Biochemist: The target is a cupin from Chloroflexota, possibly one domain of it: MPAEAVHTRHQPGTSRPTDDALETLIRAEGVEPHWWSNTGGDRYQLHQHSYHKVLYCAAGSVTFQLPGSGEQILLRPGDRLDLPPGIGHTAFVGRDGVRCVEGWVP

The starting binder is a nanobody, numbered sequentially: EVQLVESGGGLVQPGGSLRLSCTTSTSLSSFYAVGWYRQAPGKQRELVASIFRSGATNYADSMKGRFTISRDNARNTVFLEMNNLTTEDTAVYYCNAENPPVGLGTLQYWGQGTQVTVSS

The predicted pose of the binder on its target:
Amino acid sequence: MPAEAVHTRHQPGTSRPTDDALETLIRAEGVEPHWWSNTGGDRYQLHQHSYHKVLYCAAGSVTFQLPGSGEQILLRPGDRLDLPPGIGHTAFVGRDGVRCVEGWVP
Amino acid sequence: EVQLVESGGGLVQPGGSLRLSCTTSTSLSSFYAVGWYRQAPGKQRELVASIFRSGATNYADSMKGRFTISRDNARNTVFLEMNNLTTEDTAVYYCNAENPPVGLGTLQYWGQGTQVTVSS
């Protein structure tokens, strides 16, 4: 059966969860965690991908902009963002950088 | 160098069907996902369908039930069967392959596109 459509969802979380806790949350989605970090001020051009991205911020901050809806979504430690398949987004890393973990749900 | 070659586009009447093919220069298993996007004149490129390494599939809501994505791993080919076409399906259809991210970036490869024209 085809899965139900995924919608963009920003879910605020607890401040500064442990890395192990975040990995557990990603694995509960049935996928493996993938960590990344960026230097403050980094900017990512508009793009999209064919999988549902589940993203948690572990440290620092990053802001996503969704041109289709006009939403701007700030992620701070503990916050979760779901990006549906095919949805365009840009990202701007906060001044002090960011560290995040994500999973790629088919 | 990874190359994606589309074929199967053309002119079709409303209600008709087409089958697009995308042949990759490397094994399909080397990609996390291979799929199709389309771009109509004056519109943004949009996801149509993807097939993941696992065999799972994903379809944009507007294509659900009309389009079927499939693959032949032995021939490094992904197919898009398009049924019940309407003039709103007129677009250039692009094959896309994604590898897992390295950091924030997503490594993607694109074909040159194949034109599908549904005339009424």
């Amino acid at each position: 059966m085809p899965a139900e459509a995924v919608h963009t969802r920003h879910q605020p979380g607890t401040s500064r969860p442990t890395d192990d806790a975040l990995e557990t949350l990603i694995r509960a989605e049935g996928v493996e965690p993938h960590w990344w970090s960026n230097t403050g001020g980094d900017r990512y051009q508009l793009h999209q991908h064919s999988y549902h991205k589940v993203l948690y911020c572990a440290a620092g901050s990053v802001t996503f902009q969704l041109p289709g809806s006009g939403e701007q979504i700030l992620l701070r430690p503990g916050d979760r963002l779901d990006l549906p398949p095919g949805i365009g987004h840009t990202a701007f890393v906060g001044r002090d950088g960011v560290r995040c973990v994500e999973g790629w749900v088919p | 160098e990874v190359q994606l070659v589309e074929s199967g586009g053309g002119l079709v009447q409303p209600g008709g069907s087409l089958r697009l093919s995308c042949t990759t220069s490397t094994s399909l298993s080397s990609f996390y996902a291979v799929g199709w996007y389309r771009q109509a004149p004056g519109k943004q490129r949009e996801l149509v369908a993807s097939i993941f390494r696992s065999g799972a599939t994903n379809y944009a809501d507007s294509m659900k039930g009309r389009f079927t994505i499939s693959r032949d791993n032995a021939r490094n080919t992904v197919f898009l069967e398009m049924n019940n076409l309407t003039t709103e399906d007129t677009a250039v259809y692009y094959c896309n392959a994604e590898n897992p991210p390295v950091g924030l970036g997503t490594l993607q490869y694109w074909g040159q596109g194949t034109q599908v024209t549904v005339s009424s």

Structural biologist: All structures and binding effects here are computed predictions rather than measurements.

Biochemist: What happens when binder Pro101, in CDR3, becomes Val?

Structural biologist: The proline rests against target Trp104. With valine, predicted affinity is higher, and this candidate becomes the incumbent. Val101 only grazes the target, and binder Tyr32 and Ser50 lose contacts, but neighbouring Val102 now meets target His34, Trp36 and Trp104. Removing the ring may let the loop settle against these aromatics.

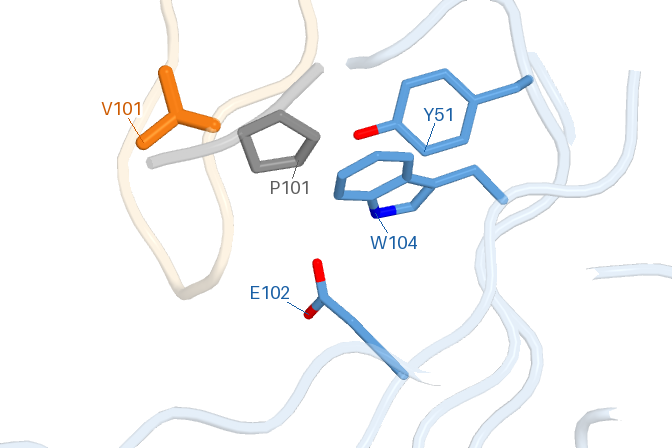
Pro101 to Val near target Tyr51, Glu102 and Trp104, with the old side chain gray, the new orange and target residues blue. Each close-up shows one of several predicted models, with close polar atoms joined by dashes; the text goes by what most predictions agree on, which may be fewer bonds.

Biochemist: And Glu98 to Gly, also in CDR3?

Structural biologist: The glutamate lies against target His49, Ser50 and Tyr51, hydrogen-bonding to the serine's side chain and backbone. The modelled interaction gets weaker. Glycine makes no lasting contact, so a polar anchor is probably lost.

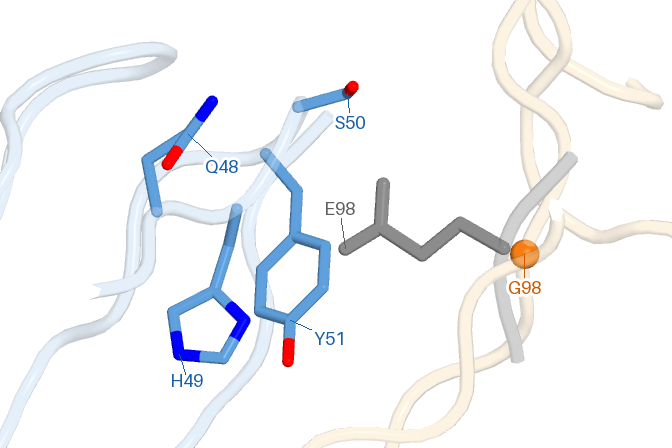
Glu98 to Gly beside target His49, Ser50 and Tyr51.

Biochemist: What about Val102 to Ile?

Structural biologist: Valine sits against target His34, Trp36 and Trp104. The mutation is predicted to be neutral, so valine stays. Isoleucine touches the same residues, its extra carbon apparently adding little.

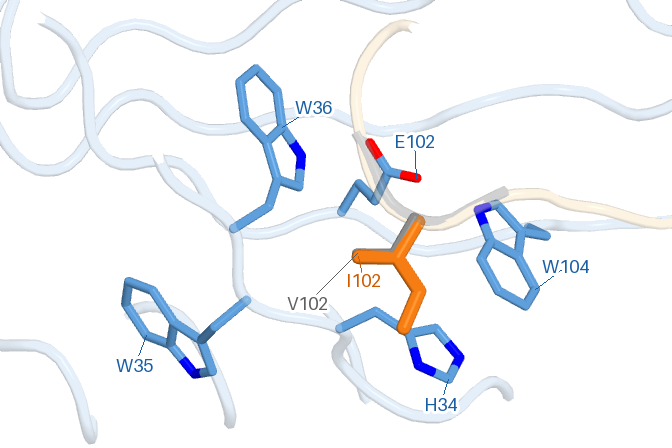
Val102 to Ile near target His34, Trp36 and Trp104.

Biochemist: Suppose CDR1 takes Tyr32 to Arg and Ala33 to Lys.

Structural biologist: The tyrosine leans on target Tyr51 and hydrogen-bonds to target Trp104's backbone, while the alanine brushes target Ser50. Predicted affinity is far lower. No reliable binding arrangement emerges; long, charged side chains may suit this partly aromatic surface poorly.

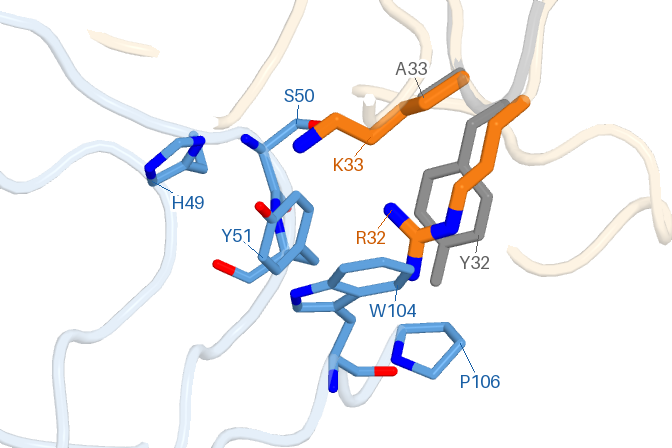
Tyr32 to Arg and Ala33 to Lys, overlaid on the earlier pose near target Ser50, Tyr51 and Trp104.

Biochemist: How about Tyr32 to Arg with Val102 to Ile?

Structural biologist: Both original residues touch target Trp104, the tyrosine through its hydrogen bond. The modelled interaction gets much weaker, and the binder's placement is uncertain. Since Ile102 alone is neutral, replacing the tyrosine is the likely cause.

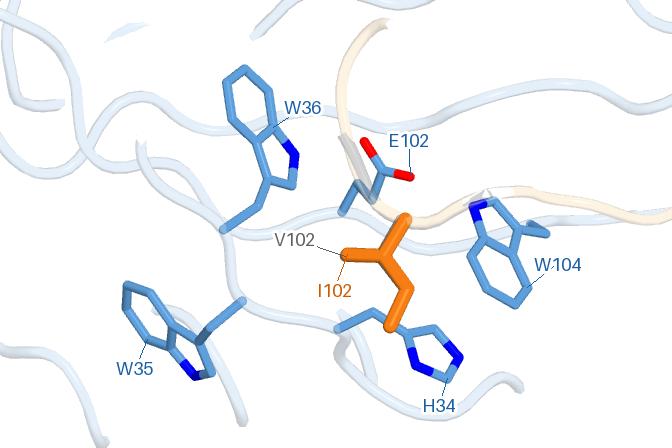
Val102 to Ile beside target His34, Trp36 and Trp104.

Biochemist: And Tyr32 to Leu with binder Ser50 to Asp, in CDR2?

Structural biologist: Tyr32 bridges target Tyr51 and Trp104, whereas the serine hardly reaches target Ser50. The pair is predicted to be strongly deleterious, with no dependable pose. Leucine lacks tyrosine's ring and hydroxyl, though the added charge could also matter.

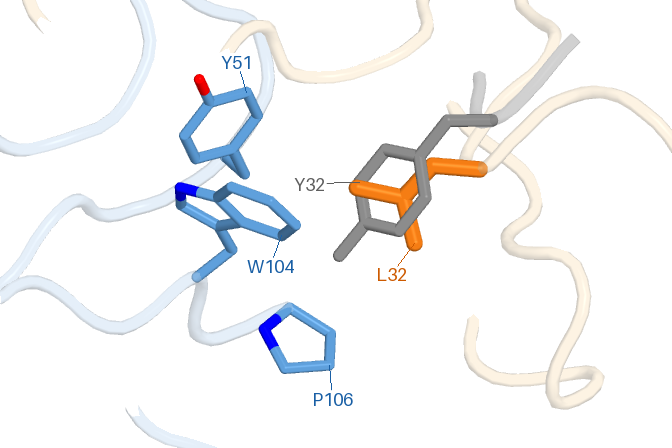
Tyr32 to Leu near target Tyr51, Trp104 and Pro106.

Biochemist: What follows from Phe52 to Tyr plus Gly105 to Pro?

Structural biologist: Phe52, in CDR2, covers target Ser50, Tyr51 and Pro106; Gly105, in CDR3, skims target Tyr44 and His47. Predicted affinity is much lower, and the complex cannot be confidently modelled. Proline might restrict the loop's backbone, but this candidate cannot separate the mutations.

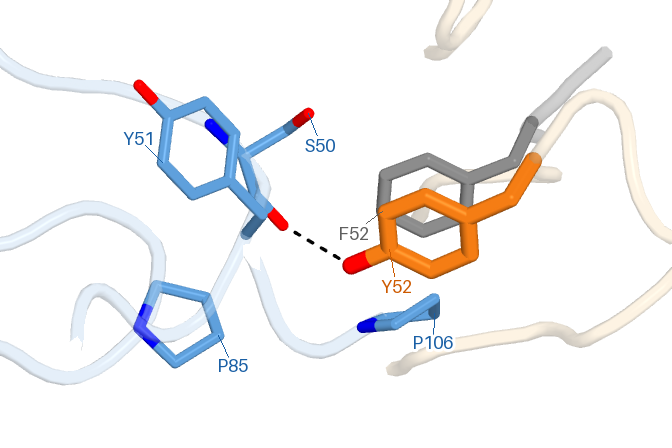
Phe52 to Tyr beside target Ser50, Tyr51 and Pro106.

Biochemist: How does Leu104 to Phe fare in CDR3?

Structural biologist: Leucine nestles among target Trp36, Tyr44, Phe64 and Ala91. Predicted affinity is about the same, so the incumbent stands. Phenylalanine keeps those partners and adds target His47, which gains a bond to binder Gly105's backbone but loses binder Thr106. This hydrophobic pocket seems to accept either side chain.

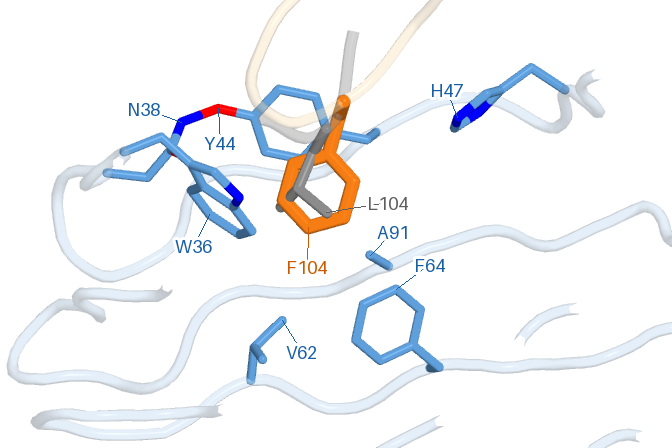
Leu104 to Phe among target Trp36, Tyr44, His47, Phe64 and Ala91.

Biochemist: And Val102 to Phe?

Structural biologist: Valine spans target His34, Trp36 and Trp104. Here the modelled interaction gets weaker. Phenylalanine misses Trp36, and binder Gly103 loses its backbone bond to target Glu102, suggesting that the bulky ring displaces the loop.

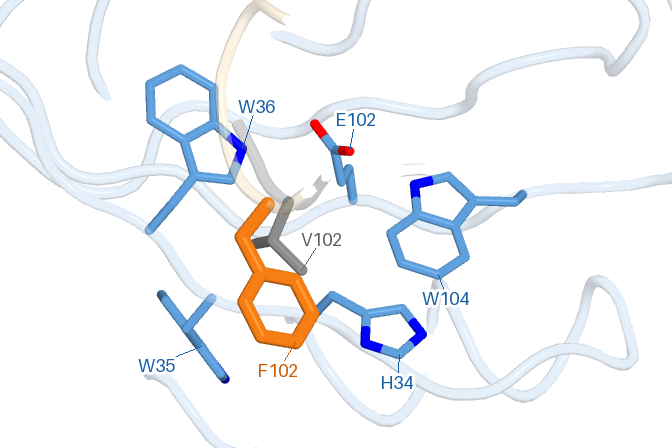
Val102 to Phe near target His34, Trp36 and Glu102.

Biochemist: What does Phe52 to Tyr do alone?

Structural biologist: The original ring contacts target Ser50, Tyr51 and Pro106. This mutation is predicted to be neutral and is not kept. Tyrosine preserves the packing and adds a hydrogen bond to target Ser50's backbone, without evident benefit. That points to Pro105 as the problem in the earlier pair.

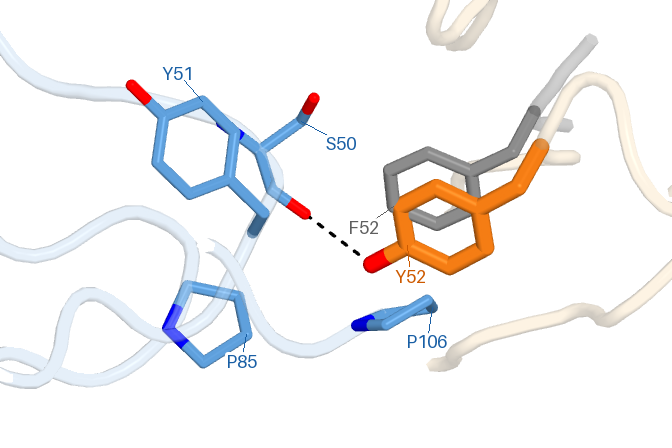
Phe52 to Tyr against target Ser50, Tyr51 and Pro106.

Biochemist: What about Gly103 to Ala, in CDR3?

Structural biologist: Glycine's backbone hydrogen-bonds to target Lys53 and Glu102. Predicted affinity is lower with alanine. It touches target Trp36 and Tyr44 but gives up those bonds, perhaps because a side chain shifts the backbone.

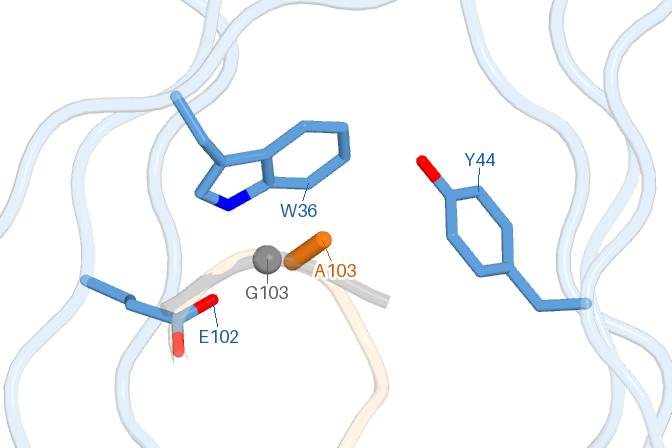
Gly103 to Ala near target Trp36, Tyr44 and Glu102.

Biochemist: Then Val102 to Thr with Gly103 to Pro?

Structural biologist: Valine contacts the target's aromatic patch, and glycine bonds to target Lys53 and Glu102. The modelled interaction is essentially unchanged, and the incumbent stays. Threonine retains only target Trp36, while proline trades the bonds for packing on target Trp36, Asn38 and Tyr44. Gains elsewhere, including binder Tyr32 against target Trp104, may help offset the losses.

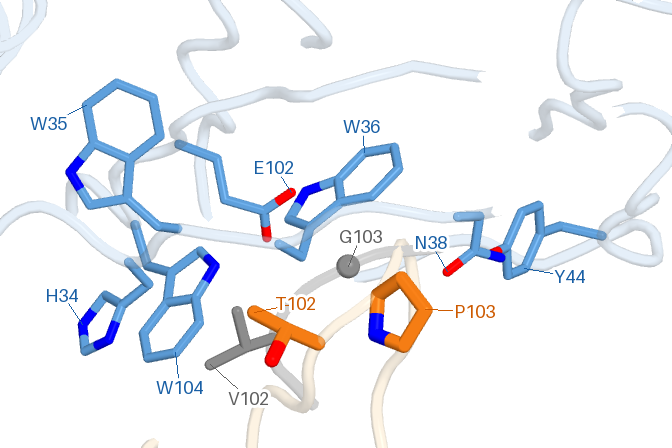
Val102 to Thr and Gly103 to Pro near target Trp36, Asn38 and Tyr44.

Biochemist: And Gly103 to Ile with Gly105 to Arg?

Structural biologist: Gly103 supplies those backbone bonds, and Gly105 lightly touches target Tyr44 and His47. The combination is predicted to be deleterious. Isoleucine meets target Tyr44 without the bonds, and arginine only skims the surface. Either could disturb the loop's shape.

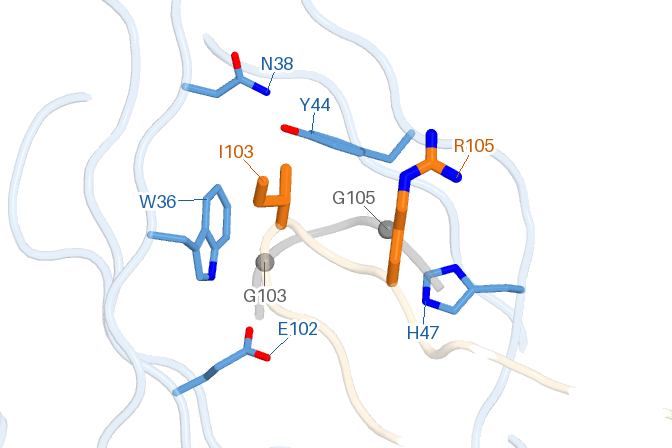
Gly103 to Ile and Gly105 to Arg near target Tyr44 and His47.

Biochemist: What comes of Asn58 to Tyr, in CDR2, with Val102 to Pro?

Structural biologist: Asparagine touches target Pro85 and bonds to target Ser50's backbone; valine lies on target His34, Trp36 and Trp104. The modelled interaction gets stronger, making this the incumbent. Both new residues keep the packing, although the asparagine's bond and binder Gly103's bond to target Glu102 disappear. Binder Arg45, Ser50 and Thr106 gain hydrogen bonds to target Gln48, Ser50 and Tyr51, respectively. Tyrosine may cover Pro85 better and proline may steady CDR3, but neither is tested alone.

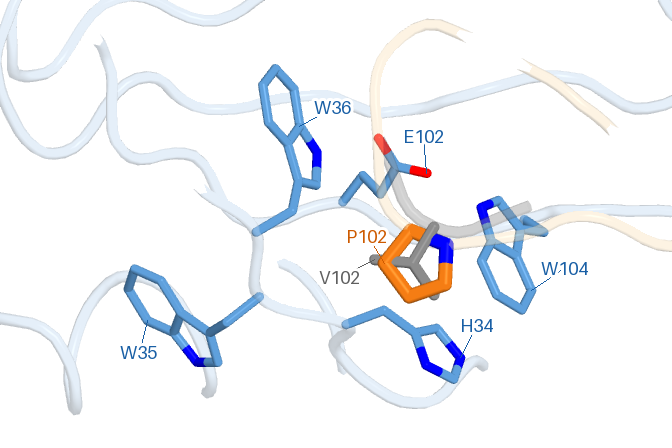
Val102 to Pro against target His34, Trp36 and Trp104.

Biochemist: How about Ala33 to Leu with Thr106 to Leu?

Structural biologist: Alanine barely reaches target Ser50, while the CDR3 threonine hydrogen-bonds to target Tyr51. Predicted affinity is far lower. Leu33 presses on target Ser50 and Tyr51, and Leu106 on target His47. Despite new bonds elsewhere, target Tyr51 loses both the threonine's bond and binder Tyr32's packing, possibly through crowding.

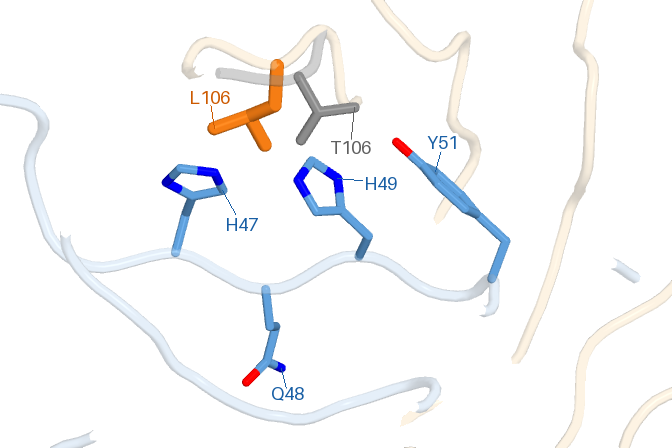
Thr106 to Leu near target His47 and Tyr51.

Biochemist: And Tyr32 to Asp with Tyr58 to Met?

Structural biologist: Tyr32 engages target Tyr51 and Trp104, and Tyr58 rests on target Pro85. The modelled interaction gets much weaker. Methionine still reaches Pro85, but aspartate holds no stable contact, and binder Ser50 and Thr106 lose hydrogen bonds. Losing Tyr32 again seems costly, though methionine may contribute.

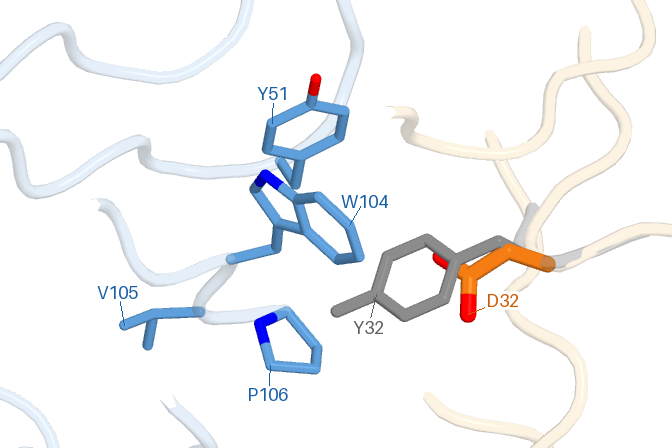
Tyr32 to Asp near target Tyr51 and Trp104.

Biochemist: What about Tyr58 to Trp with Gly103 to Phe?

Structural biologist: Tyrosine contacts target Pro85, and glycine's backbone bonds to target Lys53. Together the mutations are predicted to be strongly deleterious. Tryptophan keeps Pro85; phenylalanine loses Lys53 but reaches target Trp36, Asn38, Tyr44 and Val93. Binder Leu104 loses target Trp36 and its backbone bond to target His47, so the new ring may be pushing its neighbour aside.

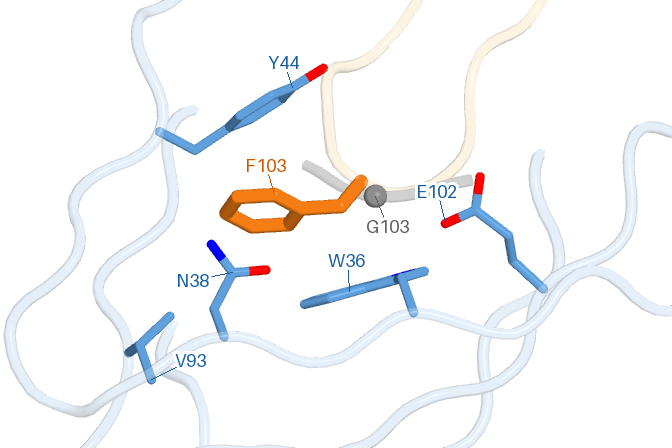
Gly103 to Phe among target Trp36, Asn38, Tyr44 and Val93.

Biochemist: Which design is best overall?

Structural biologist: The one carrying Asn58 to Tyr, Pro101 to Val and Val102 to Pro: EVQLVESGGGLVQPGGSLRLSCTTSTSLSSFYAVGWYRQAPGKQRELVASIFRSGATYYADSMKGRFTISRDNARNTVFLEMNNLTTEDTAVYYCNAENPVPGLGTLQYWGQGTQVTVSS

Its predicted affinity is far higher than the starting binder's, with moderate confidence in the modelled interface.

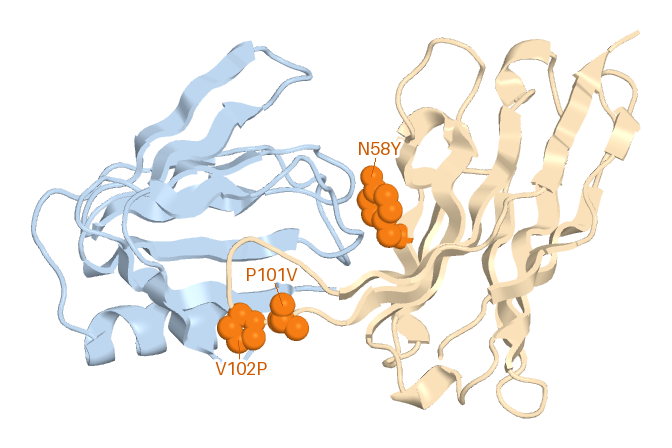
The final complex, with the target pale blue, the binder pale orange and the mutated side chains as orange spheres.

Biochemist: So what does this target want?

Structural biologist: The predictions favor a compact residue at binder position 102 against target His34, Trp36 and Trp104, with valine rather than proline at 101. They favor glycine at 103 and leucine or phenylalanine at 104, in the hydrophobic pocket. Around target Ser50 and Tyr51, they favor binder Glu98 and Thr106 for hydrogen bonding, an aromatic at 52, and Tyr32, although that tyrosine is never changed alone. Binder Tyr58, paired with Pro102, appears to suit target Pro85.

They disfavor phenylalanine at binder position 102 and, judging from paired mutations, bulk at 33 or 103 and proline at 105. Extra contacts often bring no predicted gain when they displace existing ones.